How does a small protein grip a strand-and-loop surface where acidic and basic side chains lie close together among exposed backbone groups? That is the problem posed by this site on a Uma2 family endonuclease from Streptomycetaceae, and the binder is a nanobody. All structures and binding effects here are computed estimates, and none has been tested by experiment.

Target: MTERTVYEHLRKYAAELVPAEGVGYPEISHGQIVMMMSPVKRHELAARRLRRQLDDQVGRTNPGYIAETGPQVESVPLGIMRRPDLVVIPEASLEEEGENVDASEVLLVAEIVSRTNPENDYVGKMRDYPAMKIPHYLIIDPRTGTCHHHARPVGCGDQARYDKSRDYDFGEVITIGEWTVDSGEFLRYGASSS

Starting nanobody: QVQLVESGGGLVQPGGSLRLSCVASGFAVSVPNMNWFRQAPGKEREFVAGVQSGSDKIYYADSVKGRFTVSRDDAKNTVYLQMNSLKPEDTGVYYCKRSSDFLVPPLWGQGTQVTVSS

Computed backbone of the complex, before any changes:
Amino acid sequence: MTERTVYEHLRKYAAELVPAEGVGYPEISHGQIVMMMSPVKRHELAARRLRRQLDDQVGRTNPGYIAETGPQVESVPLGIMRRPDLVVIPEASLEEEGENVDASEVLLVAEIVSRTNPENDYVGKMRDYPAMKIPHYLIIDPRTGTCHHHARPVGCGDQARYDKSRDYDFGEVITIGEWTVDSGEFLRYGASSS
Amino acid sequence: QVQLVESGGGLVQPGGSLRLSCVASGFAVSVPNMNWFRQAPGKEREFVAGVQSGSDKIYYADSVKGRFTVSRDDAKNTVYLQMNSLKPEDTGVYYCKRSSDFLVPPLWGQGTQVTVSS
């Protein structure tokens, strides 16, 4: 069974899953289903505030592009499907039939780190997003009050990585090309819930 | 040598004013984003204000808007924080920070103490 055939089976299976209470929708990477926890309110608020900041700027600098929450991103040749918390894509990508946006159309993905399973964002997606050649990856980490911007994917397959990185503390302005993100709008998670 | 040195902290009564200075060496303050952070005892370090390079847009934390002003003097290679209408909750160590950029690591100063006595 080829990697594409394995991915296609897993994609059909994942599309039919109804997540249990407290579990988010699945992702696919390296021949495996990856299950995620449902986000908490401060996670969802961060995604909403990030979308609000970026969408207008993106439309001005890249006509026809939007910042949006919800779209699924895939690379069929790599057998990867991810559900970033935010994407920057052409609006036209959403006019087509189907559930997934091709990774080649994506300019930026952002992930807001959940309270649990930070390795998905710092290890799994740090492997997958540069392999998918997505130019910008923004990690917002409400656990630590930090943001991490990765850019310039280099290499192929398992050797793919981002060549440039910048780290920020909440409050600083993050610069992504011509776009800016005010990270002071993000809230840290409360200390009493681990 | 690349460094940031804060000065101008001290003891002040509520309602008073202070001006902090952050003098940079080894780089021009106009090139990176420059920020002020503060840390009260037992609390996490928090953003106060910053100035974005290029645009010169200034950002303030909600708790200080209308009371604090950031400015930059390129000739003196210095960033200032003018603090007016000071309150006891403004007490803490104030740090100057150069934001990271590609090929440019983040840089912190040593901090200057501000104490607002009740």

Numbering is sequential along each chain, so residues above 118 always belong to the target. The nanobody's framework carries three binding loops, CDR1 to CDR3. Initially, framework Phe37 and Phe47 rest against the target's Asp169, Gly171 and Glu172, while Glu44 pairs with Arg188 and CDR3 Lys97 pairs with Asp169 and Glu172. Each mutant is compared with the baseline, the best design so far.

What does Asn33→Gln/Tyr59→Arg do to the starting design?

Prediction: The pair is predicted to be advantageous. In CDR1, Asn33 only grazes the target, whereas the longer Gln33 lies against Glu172 and Val173 and hydrogen-bonds to the Val173 backbone. In CDR2, Arg59 keeps tyrosine's contact with Val173, turns the Asp182 contact into a salt bridge and hydrogen-bonds to the Gly171 backbone. Binder Asn35 also gains a hydrogen bond to Glu172. Either mutation could contribute, and both enter the baseline.

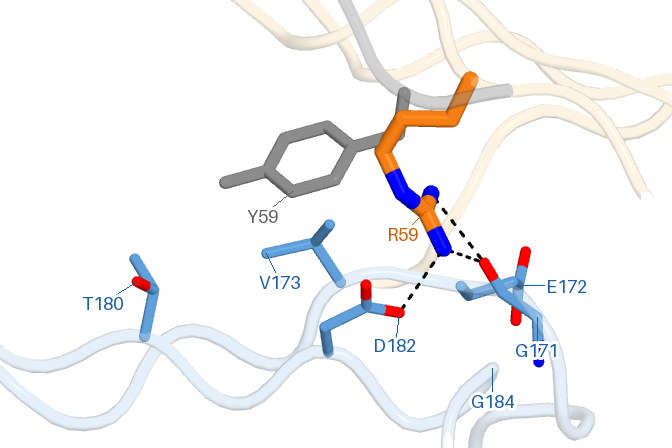
Tyr59→Arg near target Gly171, Val173 and Asp182, with the old side chain gray, the new one orange and target residues blue. Here and below, any dashes link polar atoms that lie close in one sampled model; the description keeps to bonds found in a majority of the models.

How does Ser99→Asn/Ser100→Lys in CDR3 fare?

Prediction: Predicted affinity falls sharply. Ser99 normally hydrogen-bonds to the target's Glu172, and Ser100 to the Asp167 backbone while touching Arg166 and Tyr168. The mutant has no reliable modeled placement, so neither mutation can be singled out.

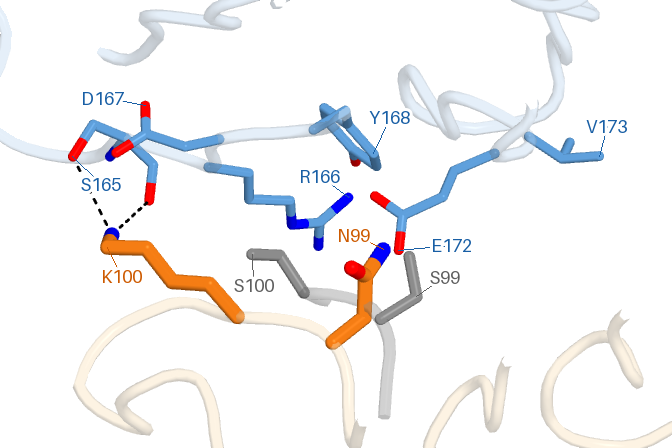
Ser99→Asn/Ser100→Lys near target Arg166, Asp167, Tyr168 and Glu172.

What follows from Gln52→Arg/Ser99→His?

Prediction: The predicted effect is strongly negative. CDR2 Gln52 rests on the target's Val173, and Ser99 bonds to Glu172. Both replacements are bulkier and may crowd the interface, but the mutant's position is too uncertain to tell.

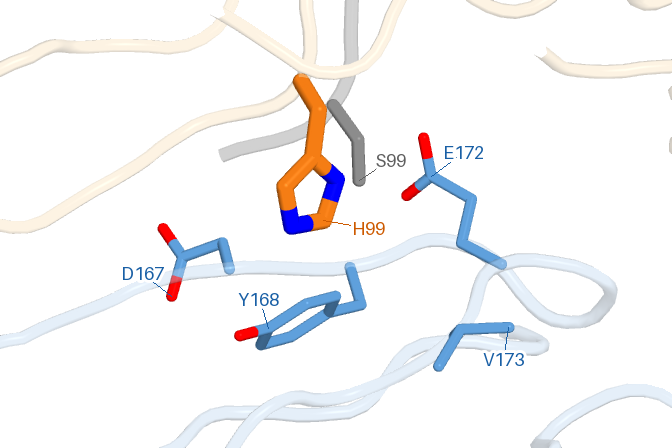
Ser99→His near target Tyr168, Glu172 and Val173.

What happens with Phe102→Asp in CDR3?

Prediction: Predicted binding is stronger. The phenyl ring lies against the target's Lys164 and Arg166, and aspartate forms salt bridges with both. This basic patch apparently suits a complementary charge better than an aromatic surface. Asp102 joins the baseline.

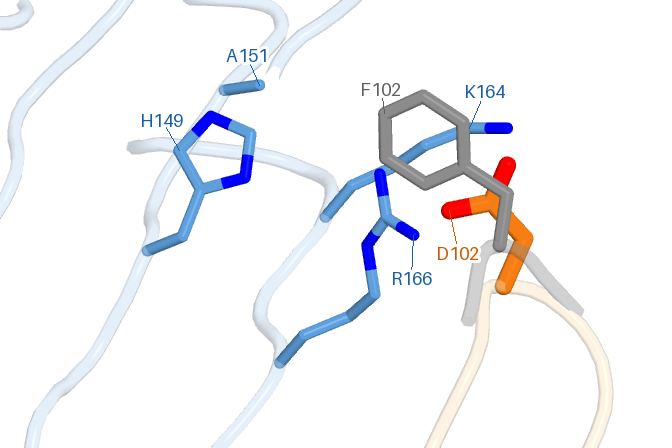
Phe102→Asp beside target Lys164 and Arg166.

How does Ser100→Arg compare?

Prediction: It is expected to be a much weaker binder. The hydrogen bond to the target's Asp167 backbone disappears, and arginine lies against Arg166, where like charges probably repel. Added contact between Asp102 and Lys164 does not compensate.

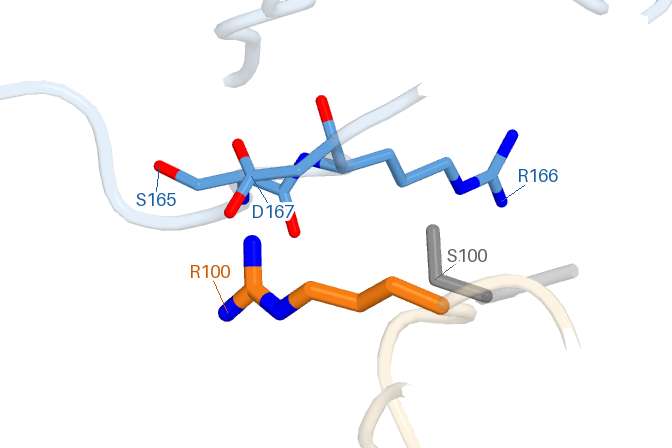
Ser100→Arg near target Arg166 and Asp167.

What is the effect of Ser99→His/Ser100→Ala?

Prediction: The combination is predicted to be severely damaging. His99 gives up the bond to target Glu172, instead touching Tyr168 and bonding to the Asp167 backbone. Ala100, lacking a hydroxyl, loses its own Asp167 bond and only brushes Arg166. Histidine's new contacts seem a poor substitute for those of the two serines.

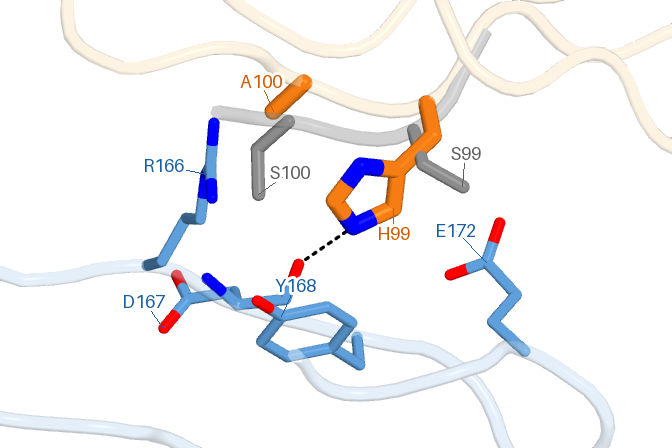
Ser99→His/Ser100→Ala near target Asp167, Tyr168 and Glu172.

Where does Arg59→Gln/Ser100→Gly lead?

Prediction: Predicted affinity drops steeply. Gln59 still touches the target's Val173 but loses the Gly171 hydrogen bond and Asp182 salt bridge. Gly100 trades the Asp167 bond for one from its backbone to Arg166, and Asp102 loses its salt bridge with Arg166. The damage could come from either position.

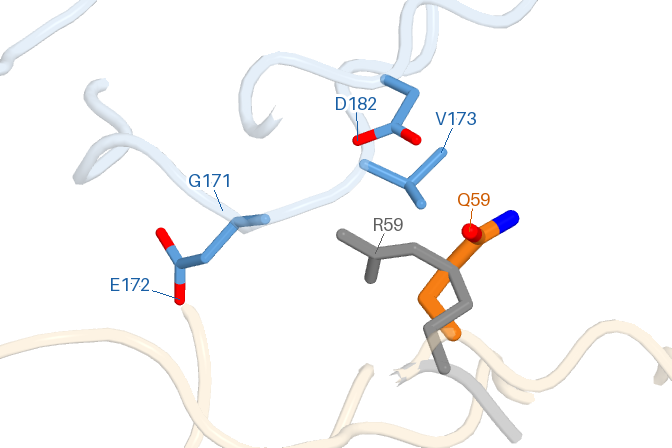
Arg59→Gln near target Gly171, Val173 and Asp182.

What does Asp101→Leu do in CDR3?

Prediction: Predicted binding is much weaker. Asp101 only skims the target's Arg166 in this baseline, and leucine likewise skims Ser165 and Arg166, so contacts do not explain the loss. Aspartate may shape the loop or attract the basic patch from a distance.

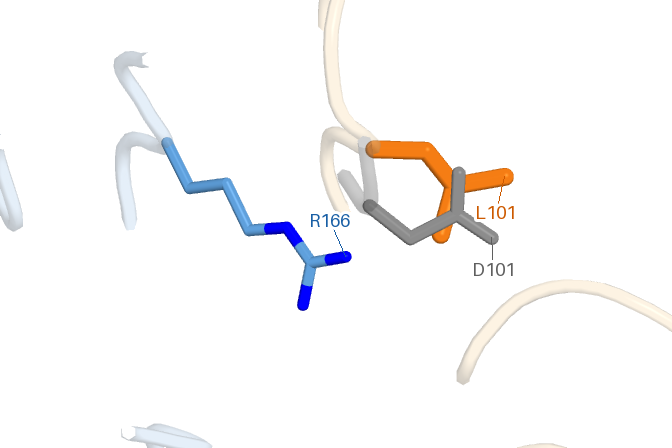
Asp101→Leu near target Arg166.

How does Gln52→His/Ser100→Lys perform?

Prediction: The predicted effect is heavily negative. His52 touches the target's Val173 as glutamine does, while Lys100 abandons the Asp167 backbone bond and lies against Arg166. That makes lysine the likelier cause, although histidine is not tested alone.

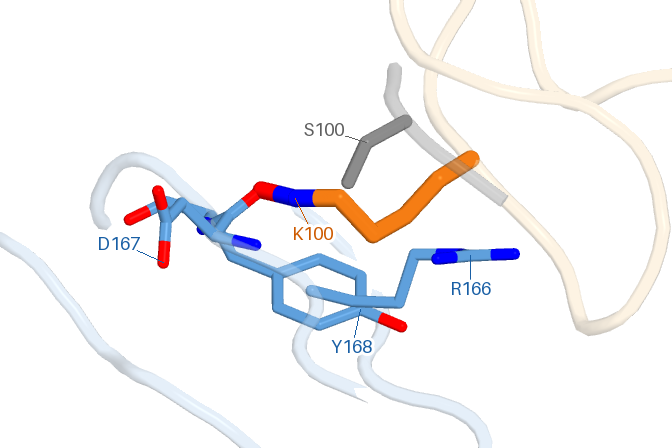
Ser100→Lys near target Arg166, Asp167 and Tyr168.

What comes of Gln33→Ile/Asp101→Trp?

Prediction: This mutant is expected to be a far weaker binder, and it finds no dependable docking position. Isoleucine's side chain cannot supply a hydrogen bond to the target's Val173 backbone, and tryptophan removes a negative charge near Arg166. Their separate effects are unresolved.

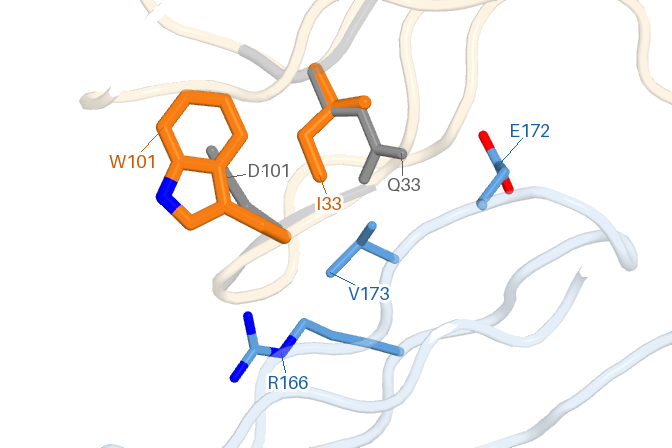
Gln33→Ile/Asp101→Trp, laid onto the baseline's pose, near target Arg166, Glu172 and Val173.

What if Arg59→Tyr restores the original residue?

Prediction: Predicted affinity falls a long way, and the modeled complex becomes uncertain. Tyrosine cannot form arginine's salt bridge with target Asp182 and may also miss the Gly171 backbone. Since only position 59 changes, Arg59 appears important in its own right in this baseline.

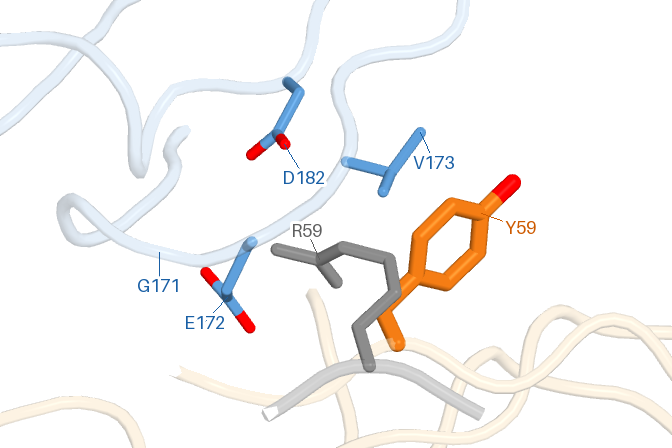
Arg59→Tyr near target Gly171, Val173 and Asp182.

How does the interface respond to Ser100→Leu?

Prediction: The mutation is predicted to be highly damaging, with no trustworthy binding arrangement. Leucine has no hydroxyl to offer the target's Asp167 backbone. It is also uncharged, suggesting that repulsion from Arg166 is not the only difficulty for replacements here.

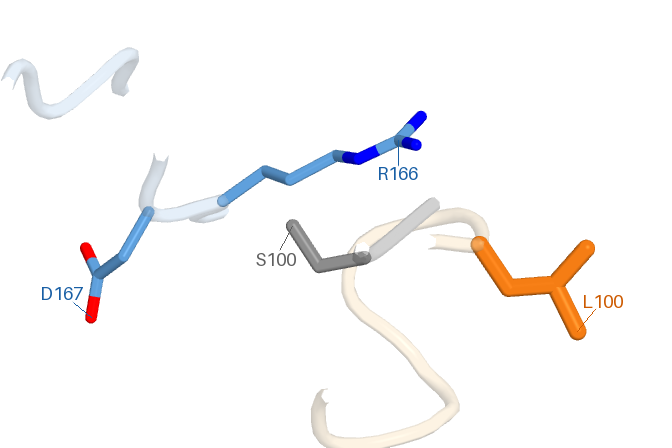
Ser100→Leu near target Arg166 and Asp167.

What does Ser99→His do alone?

Prediction: Predicted binding is far weaker. Histidine exchanges the hydrogen bond to target Glu172 for contact with Tyr168, and neighboring Ser100 loses its Asp167 bond. The ring probably displaces the loop, and this mutation could by itself account for the losses in both double mutants containing it.

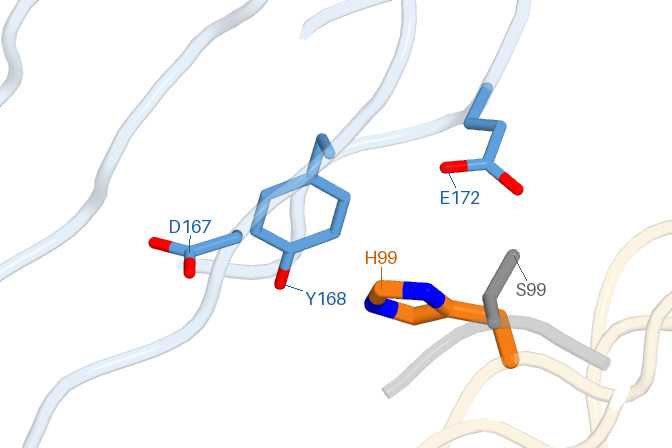
Ser99→His near target Asp167, Tyr168 and Glu172.

What is the result of Gln33→Asp?

Prediction: The predicted effect is negative. Aspartate loses the contact with target Glu172 and the backbone hydrogen bond to Val173, which it now hardly reaches. It is probably too short, as the original asparagine seems to be, and its charge may be repelled by Glu172.

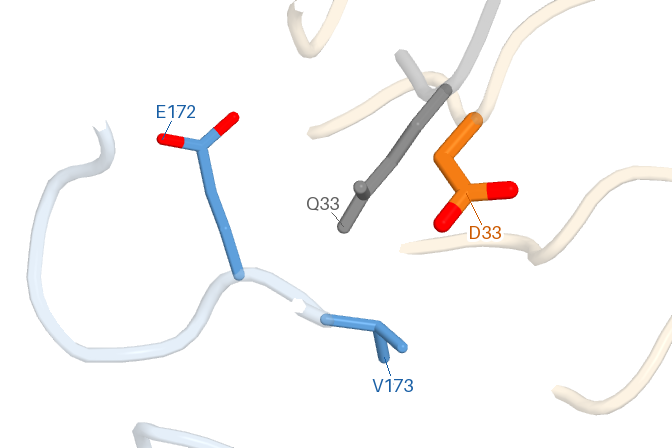
Gln33→Asp near target Glu172 and Val173.

How does Ser100→Lys behave by itself?

Prediction: Predicted affinity declines greatly. Lysine again exchanges the target's Asp167 backbone for contact with Arg166, and a new salt bridge between framework Arg45 and Asp169 does not make up for it. Lys100 could therefore explain the losses in its two double mutants.

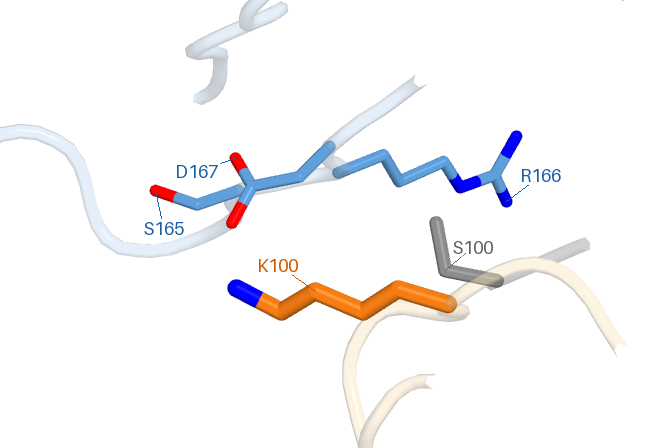
Ser100→Lys near target Arg166 and Asp167.

What about Ser99→Lys?

Prediction: It is expected to be a much weaker binder. Lysine touches the target's Tyr168 and Glu172 but forms no salt bridge, bonding instead to the Val173 backbone. Binder Gln33 loses its own bond there, and Gln52 loses contact with Val173. The long side chain seems to dislodge its neighbors.

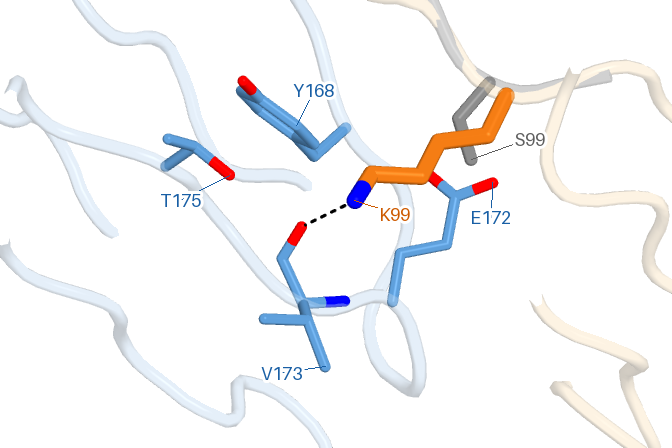
Ser99→Lys near target Tyr168, Glu172 and Val173.

How does Ser99→Asp fare?

Prediction: The predicted effect is strongly negative, and the nanobody cannot be placed with confidence. A carboxylate replaces the hydroxyl that donates a hydrogen bond to target Glu172, probably turning attraction into repulsion. Together, the replacements suggest that this position needs a small, neutral donor.

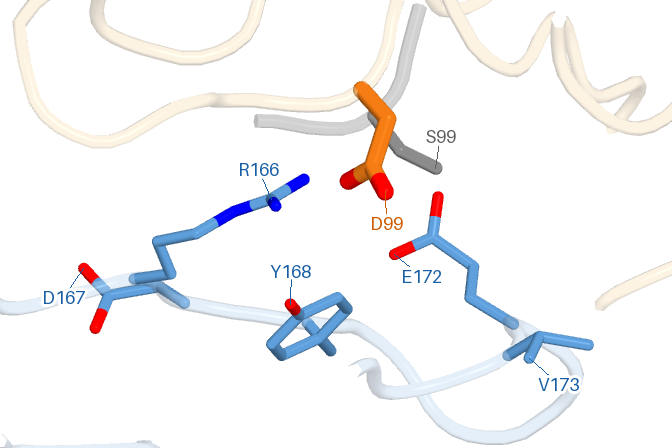
Ser99→Asp near target Asp167, Tyr168 and Glu172.

What does Lys57→Thr in CDR2 do?

Prediction: Predicted binding is stronger. Neither residue makes steady contact with the target. In CDR3, the backbones of Asp101 and Asp102 gain hydrogen bonds to Arg166, while the Asp102 salt bridge with Arg166 is lost. The effect is presumably indirect, and the contacts do not reveal how it arises. Thr57 is kept.

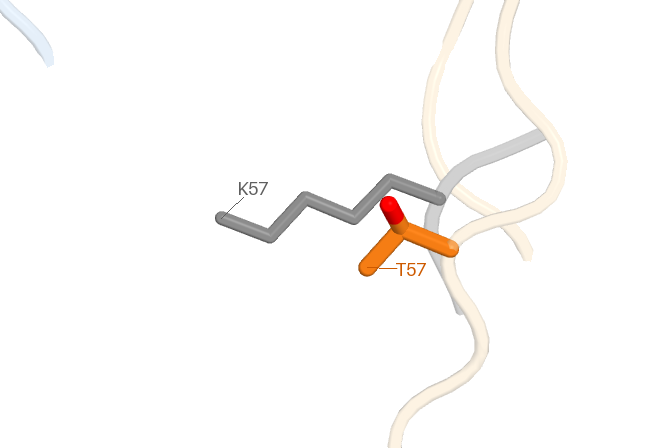
Lys57→Thr, with no target residue close enough to be drawn.

The best design overall carries Asn33→Gln/Lys57→Thr/Tyr59→Arg/Phe102→Asp. Its predicted binding is much stronger than that of the starting nanobody, and its interface is modeled with confidence.

Final nanobody: QVQLVESGGGLVQPGGSLRLSCVASGFAVSVPQMNWFRQAPGKEREFVAGVQSGSDTIRYADSVKGRFTVSRDDAKNTVYLQMNSLKPEDTGVYYCKRSSDDLVPPLWGQGTQVTVSS

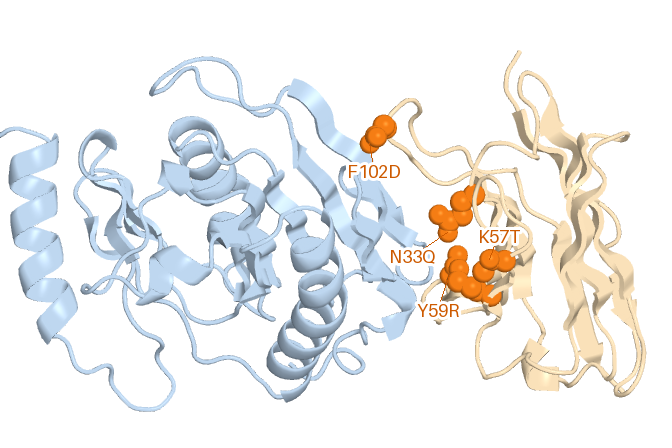
The whole final complex, with the target pale blue, the binder pale orange and side chains that differ from the start as orange spheres.

For this target, the predictions favor polar side chains that pair with exposed backbone and match the local charge. Small hydroxyl donors suit binder positions 99 and 100, facing Glu172 and the Asp167 backbone. Glutamine at 33 reaches the Val173 backbone, and arginine at 59 reaches that of Gly171, although its Asp182 salt bridge is absent from the final model. Aspartates suit 101 and 102 beside Lys164 and Arg166, and threonine is preferred to lysine at 57, outside the interface. Lys97, Glu44 and the framework aromatics Phe37, Phe47 and Trp108 also make contacts but are never varied. The predictions argue against bulk or charge at 99 and 100, leucine at 101, aspartate at 33 and a return to tyrosine at 59.